# Mutating a nanobody against a Knr4/Smi1-like protein

The target is a Knr4/Smi1-like domain-containing protein from Chromatium okenii.

Target sequence: MGQRSFKVKASSFIQLQLSVNLPEDYKEFLDTTGYLCFDNISQEIYGYEQGFDIEKLPCVIAATKNNKEDYSLDPTEIVISHANYEDHIIILNTQTSYIFEISLDGYKKKLANSFSDWLSVMLARNEANN

Starting nanobody, numbered sequentially rather than by an antibody scheme: QVQLVESGGGLVQAGGSLRLSCAASGSIISNYVMGWYRQAPGKERELVAAINRPGTITYYADSVKGRFTISRDNAKNTVYLQMNSLKPEDTAVYYCAAVGYNGAIAYWGQGTQVTVSS

This is the structural model for those sequences.
């Protein structure tokens, strides 16, 4: 067998690996950007790019798999960031598109109605801290 | 050693149907995302369909959506591709593949020829 790479879009790969149906805006993020790092607010948005180790951050597969049991995540929830505050993580509910901040002690706060709304807030915060 | 063996290929008239099977030995396919690829003469190998580990999420190339159905039977260590409404453009060698943990193909089958006559 010659050298071959799996040539499927990042969004399709993540859906297959995590067994979720992703919202269209997060699929677009995966397929156009892959992942983001915000230096000014020290925050990452987890995703996937060619060459990522899917068992390690910042791969969204690793983030979701490593936190599923401790945070009691539903099968339709994925981890897209860390809030950079104690054990707080940021999840995307793939059925509703809602973005939540959650913690191990049961704290849960809705941050946005969609990934693109949340991303817009993060972009604005990063620019304001330039 | 893991082996994937495709079967069910052959010659069929346009509009007809074929069902491909991929039987695995030496490993349990329930641990893998599985895919069907095809390669026509002079063309690159392309992903046709893929299915997640439990069989609840599927992917199809646009050229086959609505005509092809991927499925799996993990108890029989087998993946299937039901191909309906076949067209001459579907003529290719079809390969079964297991997707590794890093997104690369861990195992390829040997291929089975599908020929669709007009």

Nothing here is measured: all structures and effects on binding are computed predictions.

## Candidate 1

What's the binding verdict on N102I in the starting nanobody, the first baseline?

Result: Indifferent, with no real change predicted, so the baseline stays. In CDR3, N102 grazes target I54. The hydrophobic isoleucine also brushes target F52 and D53, but apparently too lightly to matter.

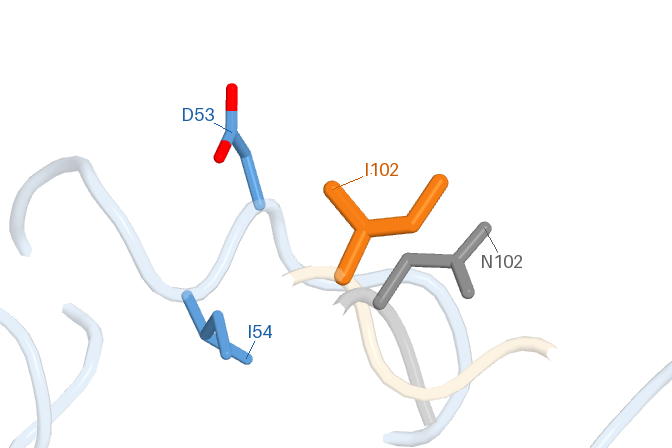
N102I near target D53 and I54, with the old side chain gray, the new one orange and target residues blue. Throughout, dashed lines are the polar contacts of just the one model drawn; the description keeps to bonds found in a majority of the models.

## Candidate 2

How does binding shift, if at all, with P54N and I57R in CDR2?

Result: It shifts sharply downward in the prediction. Binder I57 rests against target Q15, S19, V20 and N21, while P54 skims S19. The candidate cannot be placed reliably. A long, charged arginine may fit this patch poorly, or losing proline may loosen the loop.

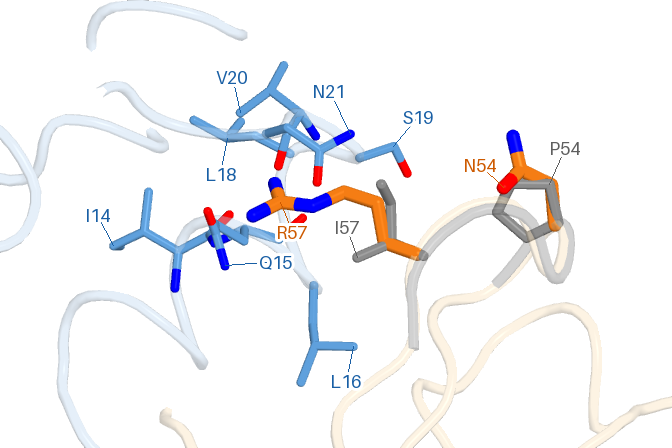
P54N and I57R laid onto the baseline pose, near target Q15, S19, V20 and N21.

## Candidate 3

Could N52M and P54F give the binder a tighter hold?

Result: No, a far looser hold is predicted. In CDR2, N52 lies against target L16 and hydrogen-bonds to S19. Methionine lacks that bonding amide, and phenylalanine adds bulk nearby. Either could be responsible, as no dependable pose emerges.

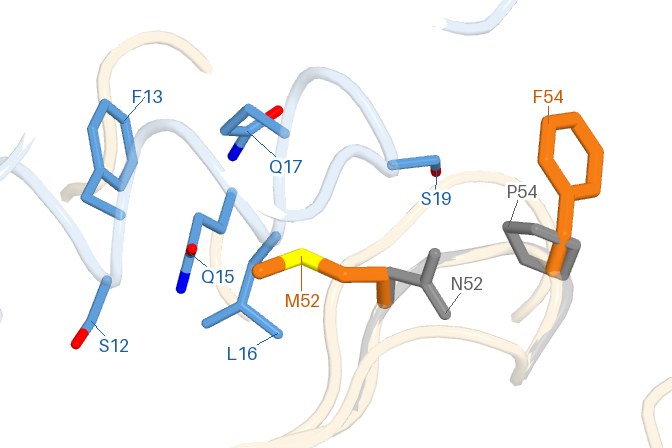
N52M and P54F laid onto the baseline pose, near target L16, Q17 and S19.

## Candidate 4

Does A50L favor or disfavor binding?

Result: It strongly disfavors predicted binding. The small A50 of CDR2 only just reaches target L16. Leucine leaves the binding arrangement uncertain, which suggests there is too little room for it, even beside a hydrophobic partner.

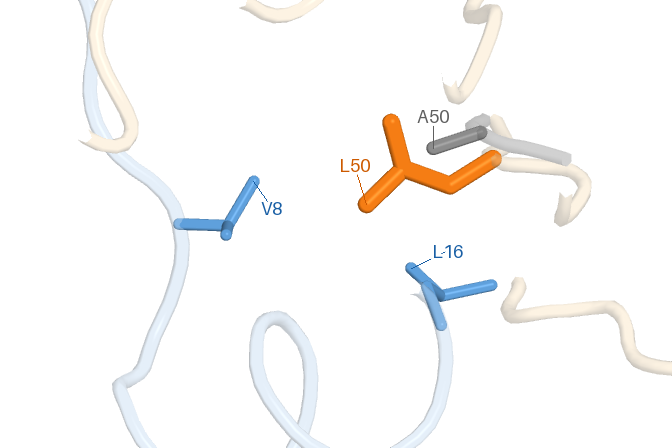
A50L with target V8 and L16.

## Candidate 5

What's the binding verdict on I51W?

Result: Unfavorable, with much weaker binding predicted and no trustworthy pose. Binder I51 hardly meets target L16, so lost contact explains little. The large tryptophan may instead disturb how CDR2 sits on the nanobody.

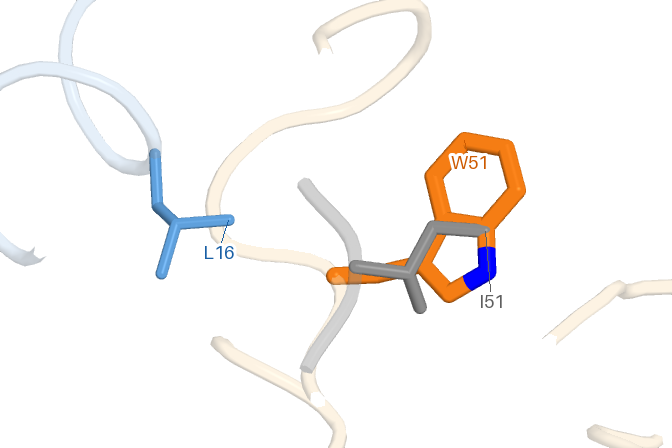
I51W laid onto the baseline pose, beside target L16.

## Candidate 6

How does binding shift, if at all, with Y59M?

Result: It doesn't shift appreciably in the prediction, and tyrosine stays. In CDR2, Y59 leans on target V8 and S12, whereas methionine keeps only V8. Elsewhere, framework W108 gains a hydrogen bond to the backbone of target G2. A flexible hydrophobic side chain seems an adequate partner for V8.

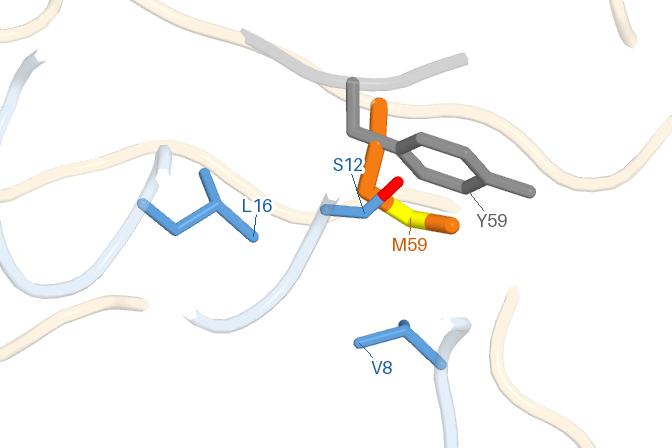
Y59M with target V8, S12 and L16.

## Candidate 7

Could A50L together with I105Q tighten the binder's hold?

Result: No, the predicted hold is far looser, with no reliable pose. Both original contacts are faint: A50 with target L16, and I105 of CDR3 with target F6. A50L already does great harm alone, and the polar glutamine does not rescue it.

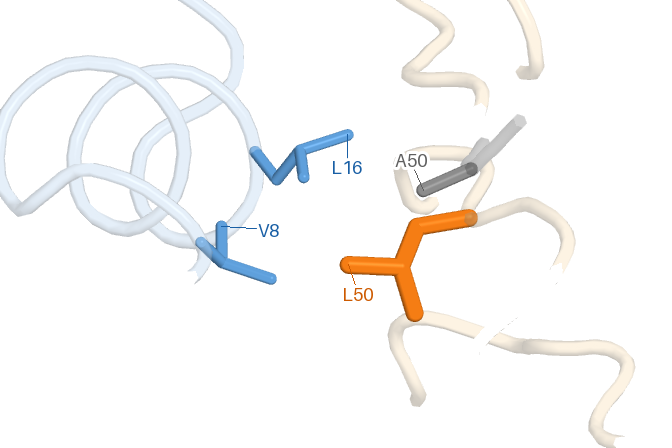
A50L beside target V8 and L16.

## Candidate 8

Does the pair I51Y and Y101W favor or disfavor binding?

Result: It heavily disfavors modelled binding. Binder I51 grazes target L16, and Y101 of CDR3 sits against target I54. With both enlarged, the pose is unresolved. The outcome echoes I51W, hinting that aromatic rings do not suit position 51, though Y101W may contribute.

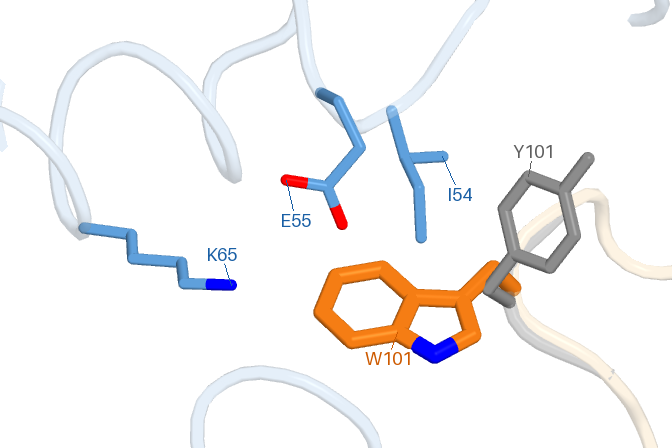
Y101W laid onto the baseline pose, near target I54, E55 and K65.

## Candidate 9

What's the binding verdict on P54S with I57V?

Result: Unfavorable, with far weaker binding expected and no clear placement. Valine offers less surface to the target patch around S19 and V20, while serine removes proline's constraint on the backbone. As in candidate 2, the two positions' effects cannot be separated.

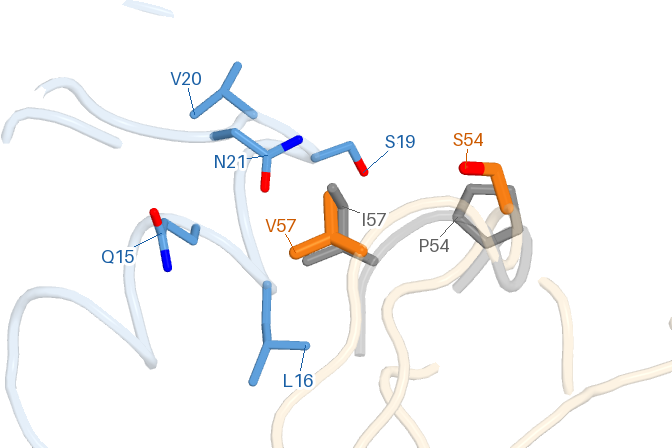
P54S and I57V with target Q15, L16, S19, V20 and N21.

## Candidate 10

How does binding shift, if at all, with G103E and A104Q in CDR3?

Result: It shifts upward in the prediction, and both mutations enter the baseline. G103 only brushes target F6 and F13. E103 presses against target F13 and Y48, hydrogen-bonds to Y48, and forms a backbone-to-backbone hydrogen bond with F6. Q104 hydrogen-bonds to target S5, where alanine has no lasting contact. Longer polar side chains apparently reach unused partners, though neither mutation can take sole credit.

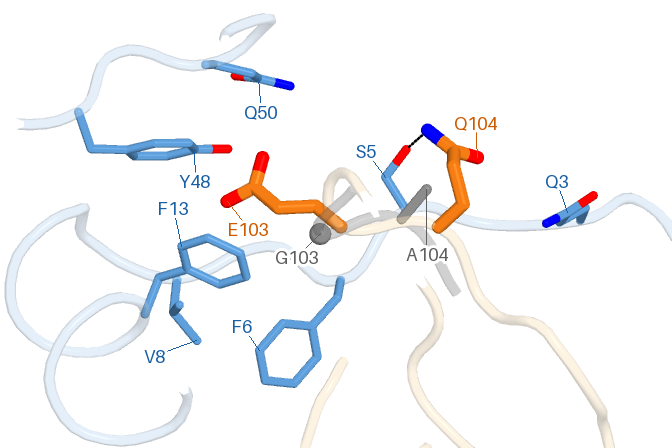
G103E and A104Q with target S5, F6, F13 and Y48.

## Candidate 11

Could R53G and Y59K in CDR2 give a tighter hold?

Result: No, the computed hold is much looser. Glycine gives up R53's hydrogen bond to the backbone of target Q17. Lysine lies against target S12 and L16 instead of V8, bringing charge near a hydrophobic surface. Binder V33 gains target F6 and I57 trades target Q15 for V20, evidently without compensating.

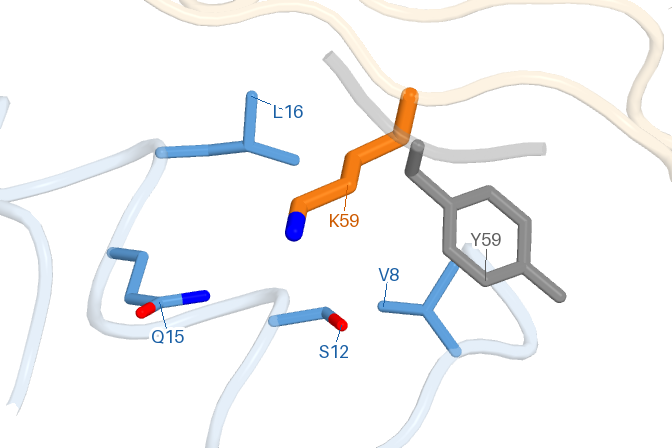
Y59K with target V8, S12, Q15 and L16.

## Candidate 12

Does combining Y59M with V99I favor or disfavor binding?

Result: It disfavors predicted binding. M59 keeps target V8 and adds L16, while I99 in CDR3 meets target F6 as valine does. Binder I57 gains target V20 but loses Q15 and L16. Y59M alone is neutral on the earlier baseline, so the bulkier isoleucine is a plausible but unproven cause.

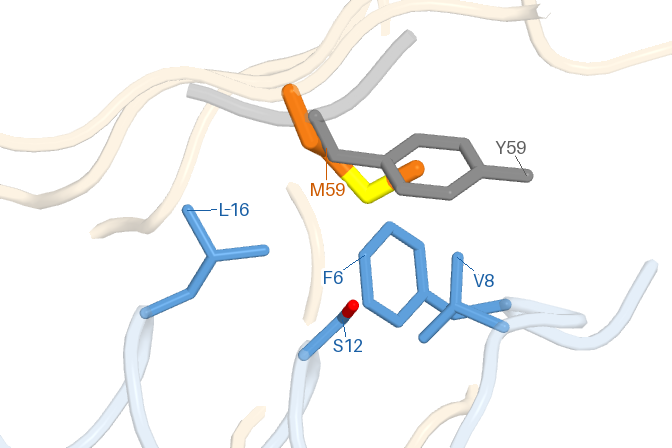
Y59M with target F6, V8, S12 and L16.

## Candidate 13

What's the binding verdict on V33A with E103K?

Result: Unfavorable, with much weaker binding computed and no credible pose. Lysine reverses the charge at 103 and cannot accept a hydrogen bond from target Y48 as glutamate can. In CDR1, alanine trims a valine that lightly touches target F6, L16 and Q17. Both losses may matter.

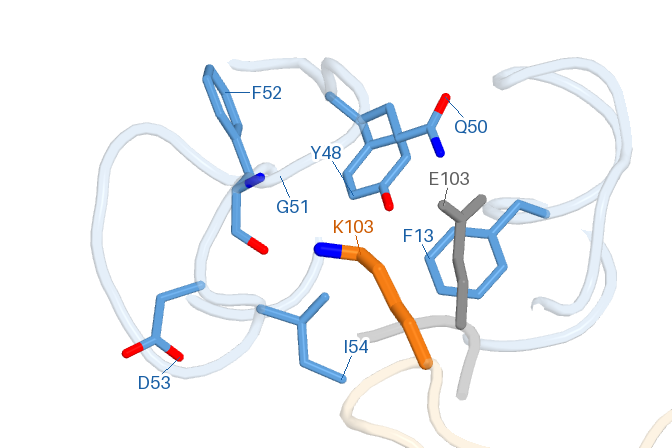
E103K laid onto the baseline pose, near target F13, Y48, Q50 and G51.

## Candidate 14

How does binding shift, if at all, with R53L?

Result: It shifts steeply downward in the prediction, and the pose becomes uncertain. Leucine's side chain cannot donate arginine's hydrogen bond to the backbone of target Q17. This single mutation suggests that the bond matters, consistent with R53G in candidate 11.

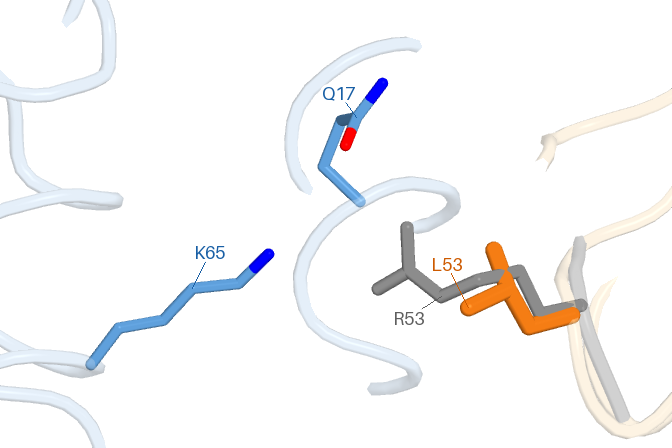
R53L with target Q17 and K65.

## Candidate 15

Could Y59W and N102S give the binder a tighter hold?

Result: Yes, a tighter hold is predicted, and both mutations are kept. Tryptophan retains target V8 with a broader ring. In the outgoing baseline N102 hydrogen-bonds to the backbone of target I54, which serine merely grazes. Binder V33 gains target F6, and I57 gains target V20. Better hydrophobic packing may outweigh the lost bond, but neither mutation is tested alone.

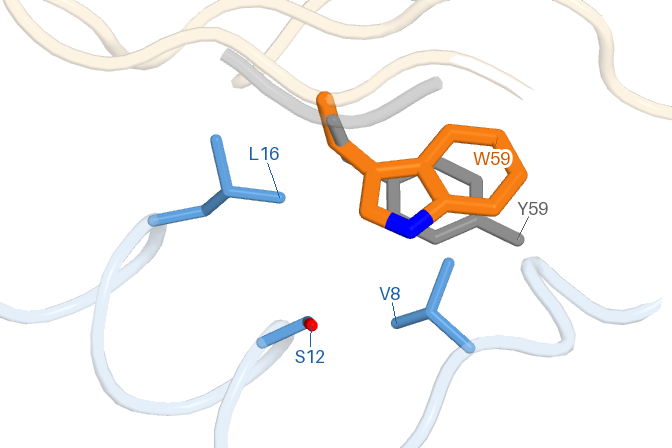
Y59W with target V8, S12 and L16.

## Candidate 16

Does S102H favor or disfavor binding?

Result: It disfavors modelled binding, so serine stays. Histidine settles against target D53, replacing serine's faint touch on target I54, and framework W108 picks up target M1. These added contacts do not explain the decline.

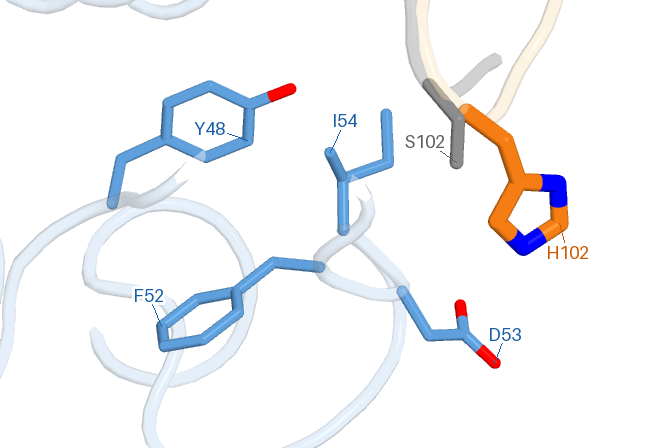
S102H with target Y48, F52, D53 and I54.

## Candidate 17

What's the binding verdict on I105P?

Result: Favorable, with stronger binding predicted, and it joins the baseline. Isoleucine skims target Q3 and R4, and proline just as lightly meets R4 and S5. The larger changes lie elsewhere, suggesting that proline's rigid ring reshapes CDR3. The backbone of binder G100 now hydrogen-bonds to target Q17, Y101 reaches target I61 and K65, and R53 is no longer close to the like-charged K65. In exchange, framework Y37 loses a hydrogen bond to the backbone of target S5, and E103 leaves target F13.

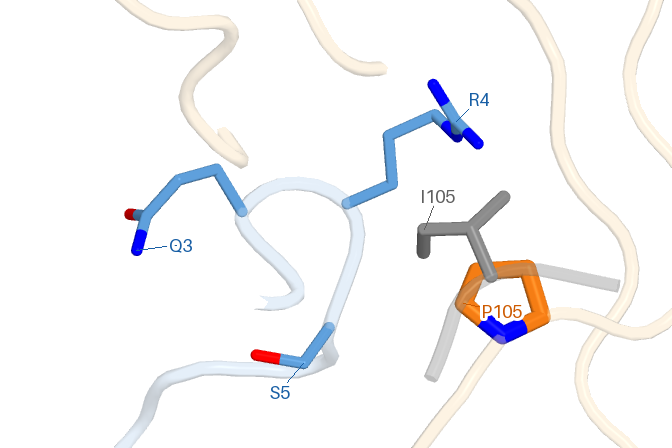
I105P with target Q3, R4 and S5.

## Candidate 18

How does binding shift, if at all, with Y101M and S102L?

Result: It shifts far downward in the prediction, and neither is kept. Y101 spans target I54, I61 and K65, whereas methionine finds no stable partner. L102 meets target E55, but E103 loses its contacts with target Q50 and G51, and R53 again approaches the positive K65. Losing the aromatic ring is a likely cause, though leucine may share the blame.

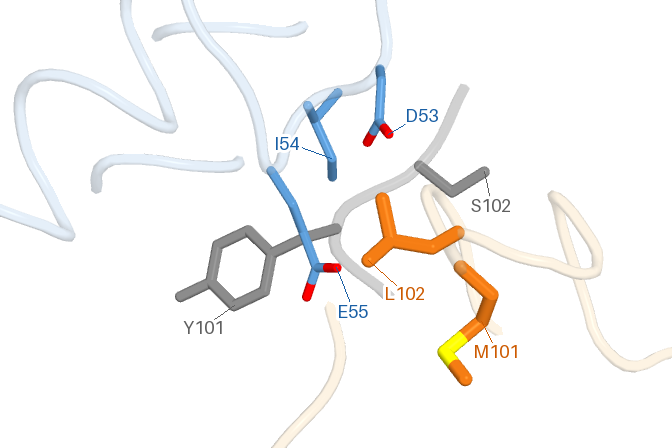
Y101M and S102L near target D53, I54 and E55, with the old binder laid onto the new pose.

## The final design

Candidate 17 is the best overall. It carries Y59W, N102S, G103E, A104Q and I105P, and is predicted to bind far better than the start, with a confidently modelled interface.

Final sequence: QVQLVESGGGLVQAGGSLRLSCAASGSIISNYVMGWYRQAPGKERELVAAINRPGTITWYADSVKGRFTISRDNAKNTVYLQMNSLKPEDTAVYYCAAVGYSEQPAYWGQGTQVTVSS

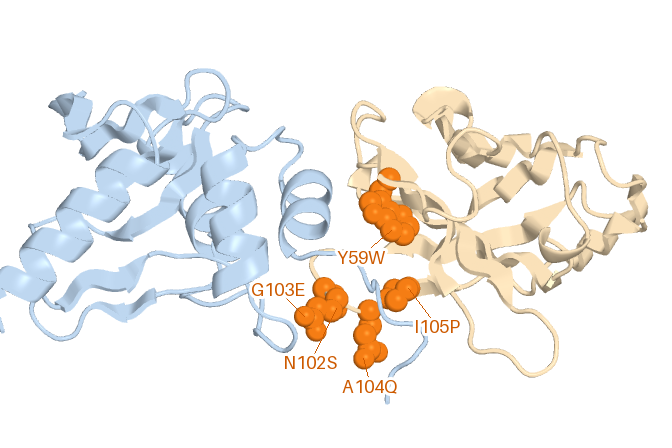
The final complex, with the target pale blue, the binder pale orange and side chains that differ from the start as orange spheres.

## What this target wants from a binder

The predictions favor hydrophobic cover for target F6, supplied by binder V33, L47, A50 and V99, with position 50 kept small. Binder W59 covers target V8, I57 lies against target S19 and V20, and the aromatic Y101 spans target I54, I61 and K65.

They also favor well-placed polar groups: N52 for target S19, R53 for target Q17, and E103 for target Y48 and the backbones of F6 and G51. In CDR3, Q104 rests against target S5, proline at 105 appears to help shape the loop, and serine at 102 is preferred to histidine.

The predictions argue against leucine at binder positions 50 and 53, and against large aromatic rings at 51. Replacing N52, P54, I57 or Y101, enlarging V99, shrinking V33 or reversing the charge at 103 also looks risky, although that evidence comes only from paired mutations.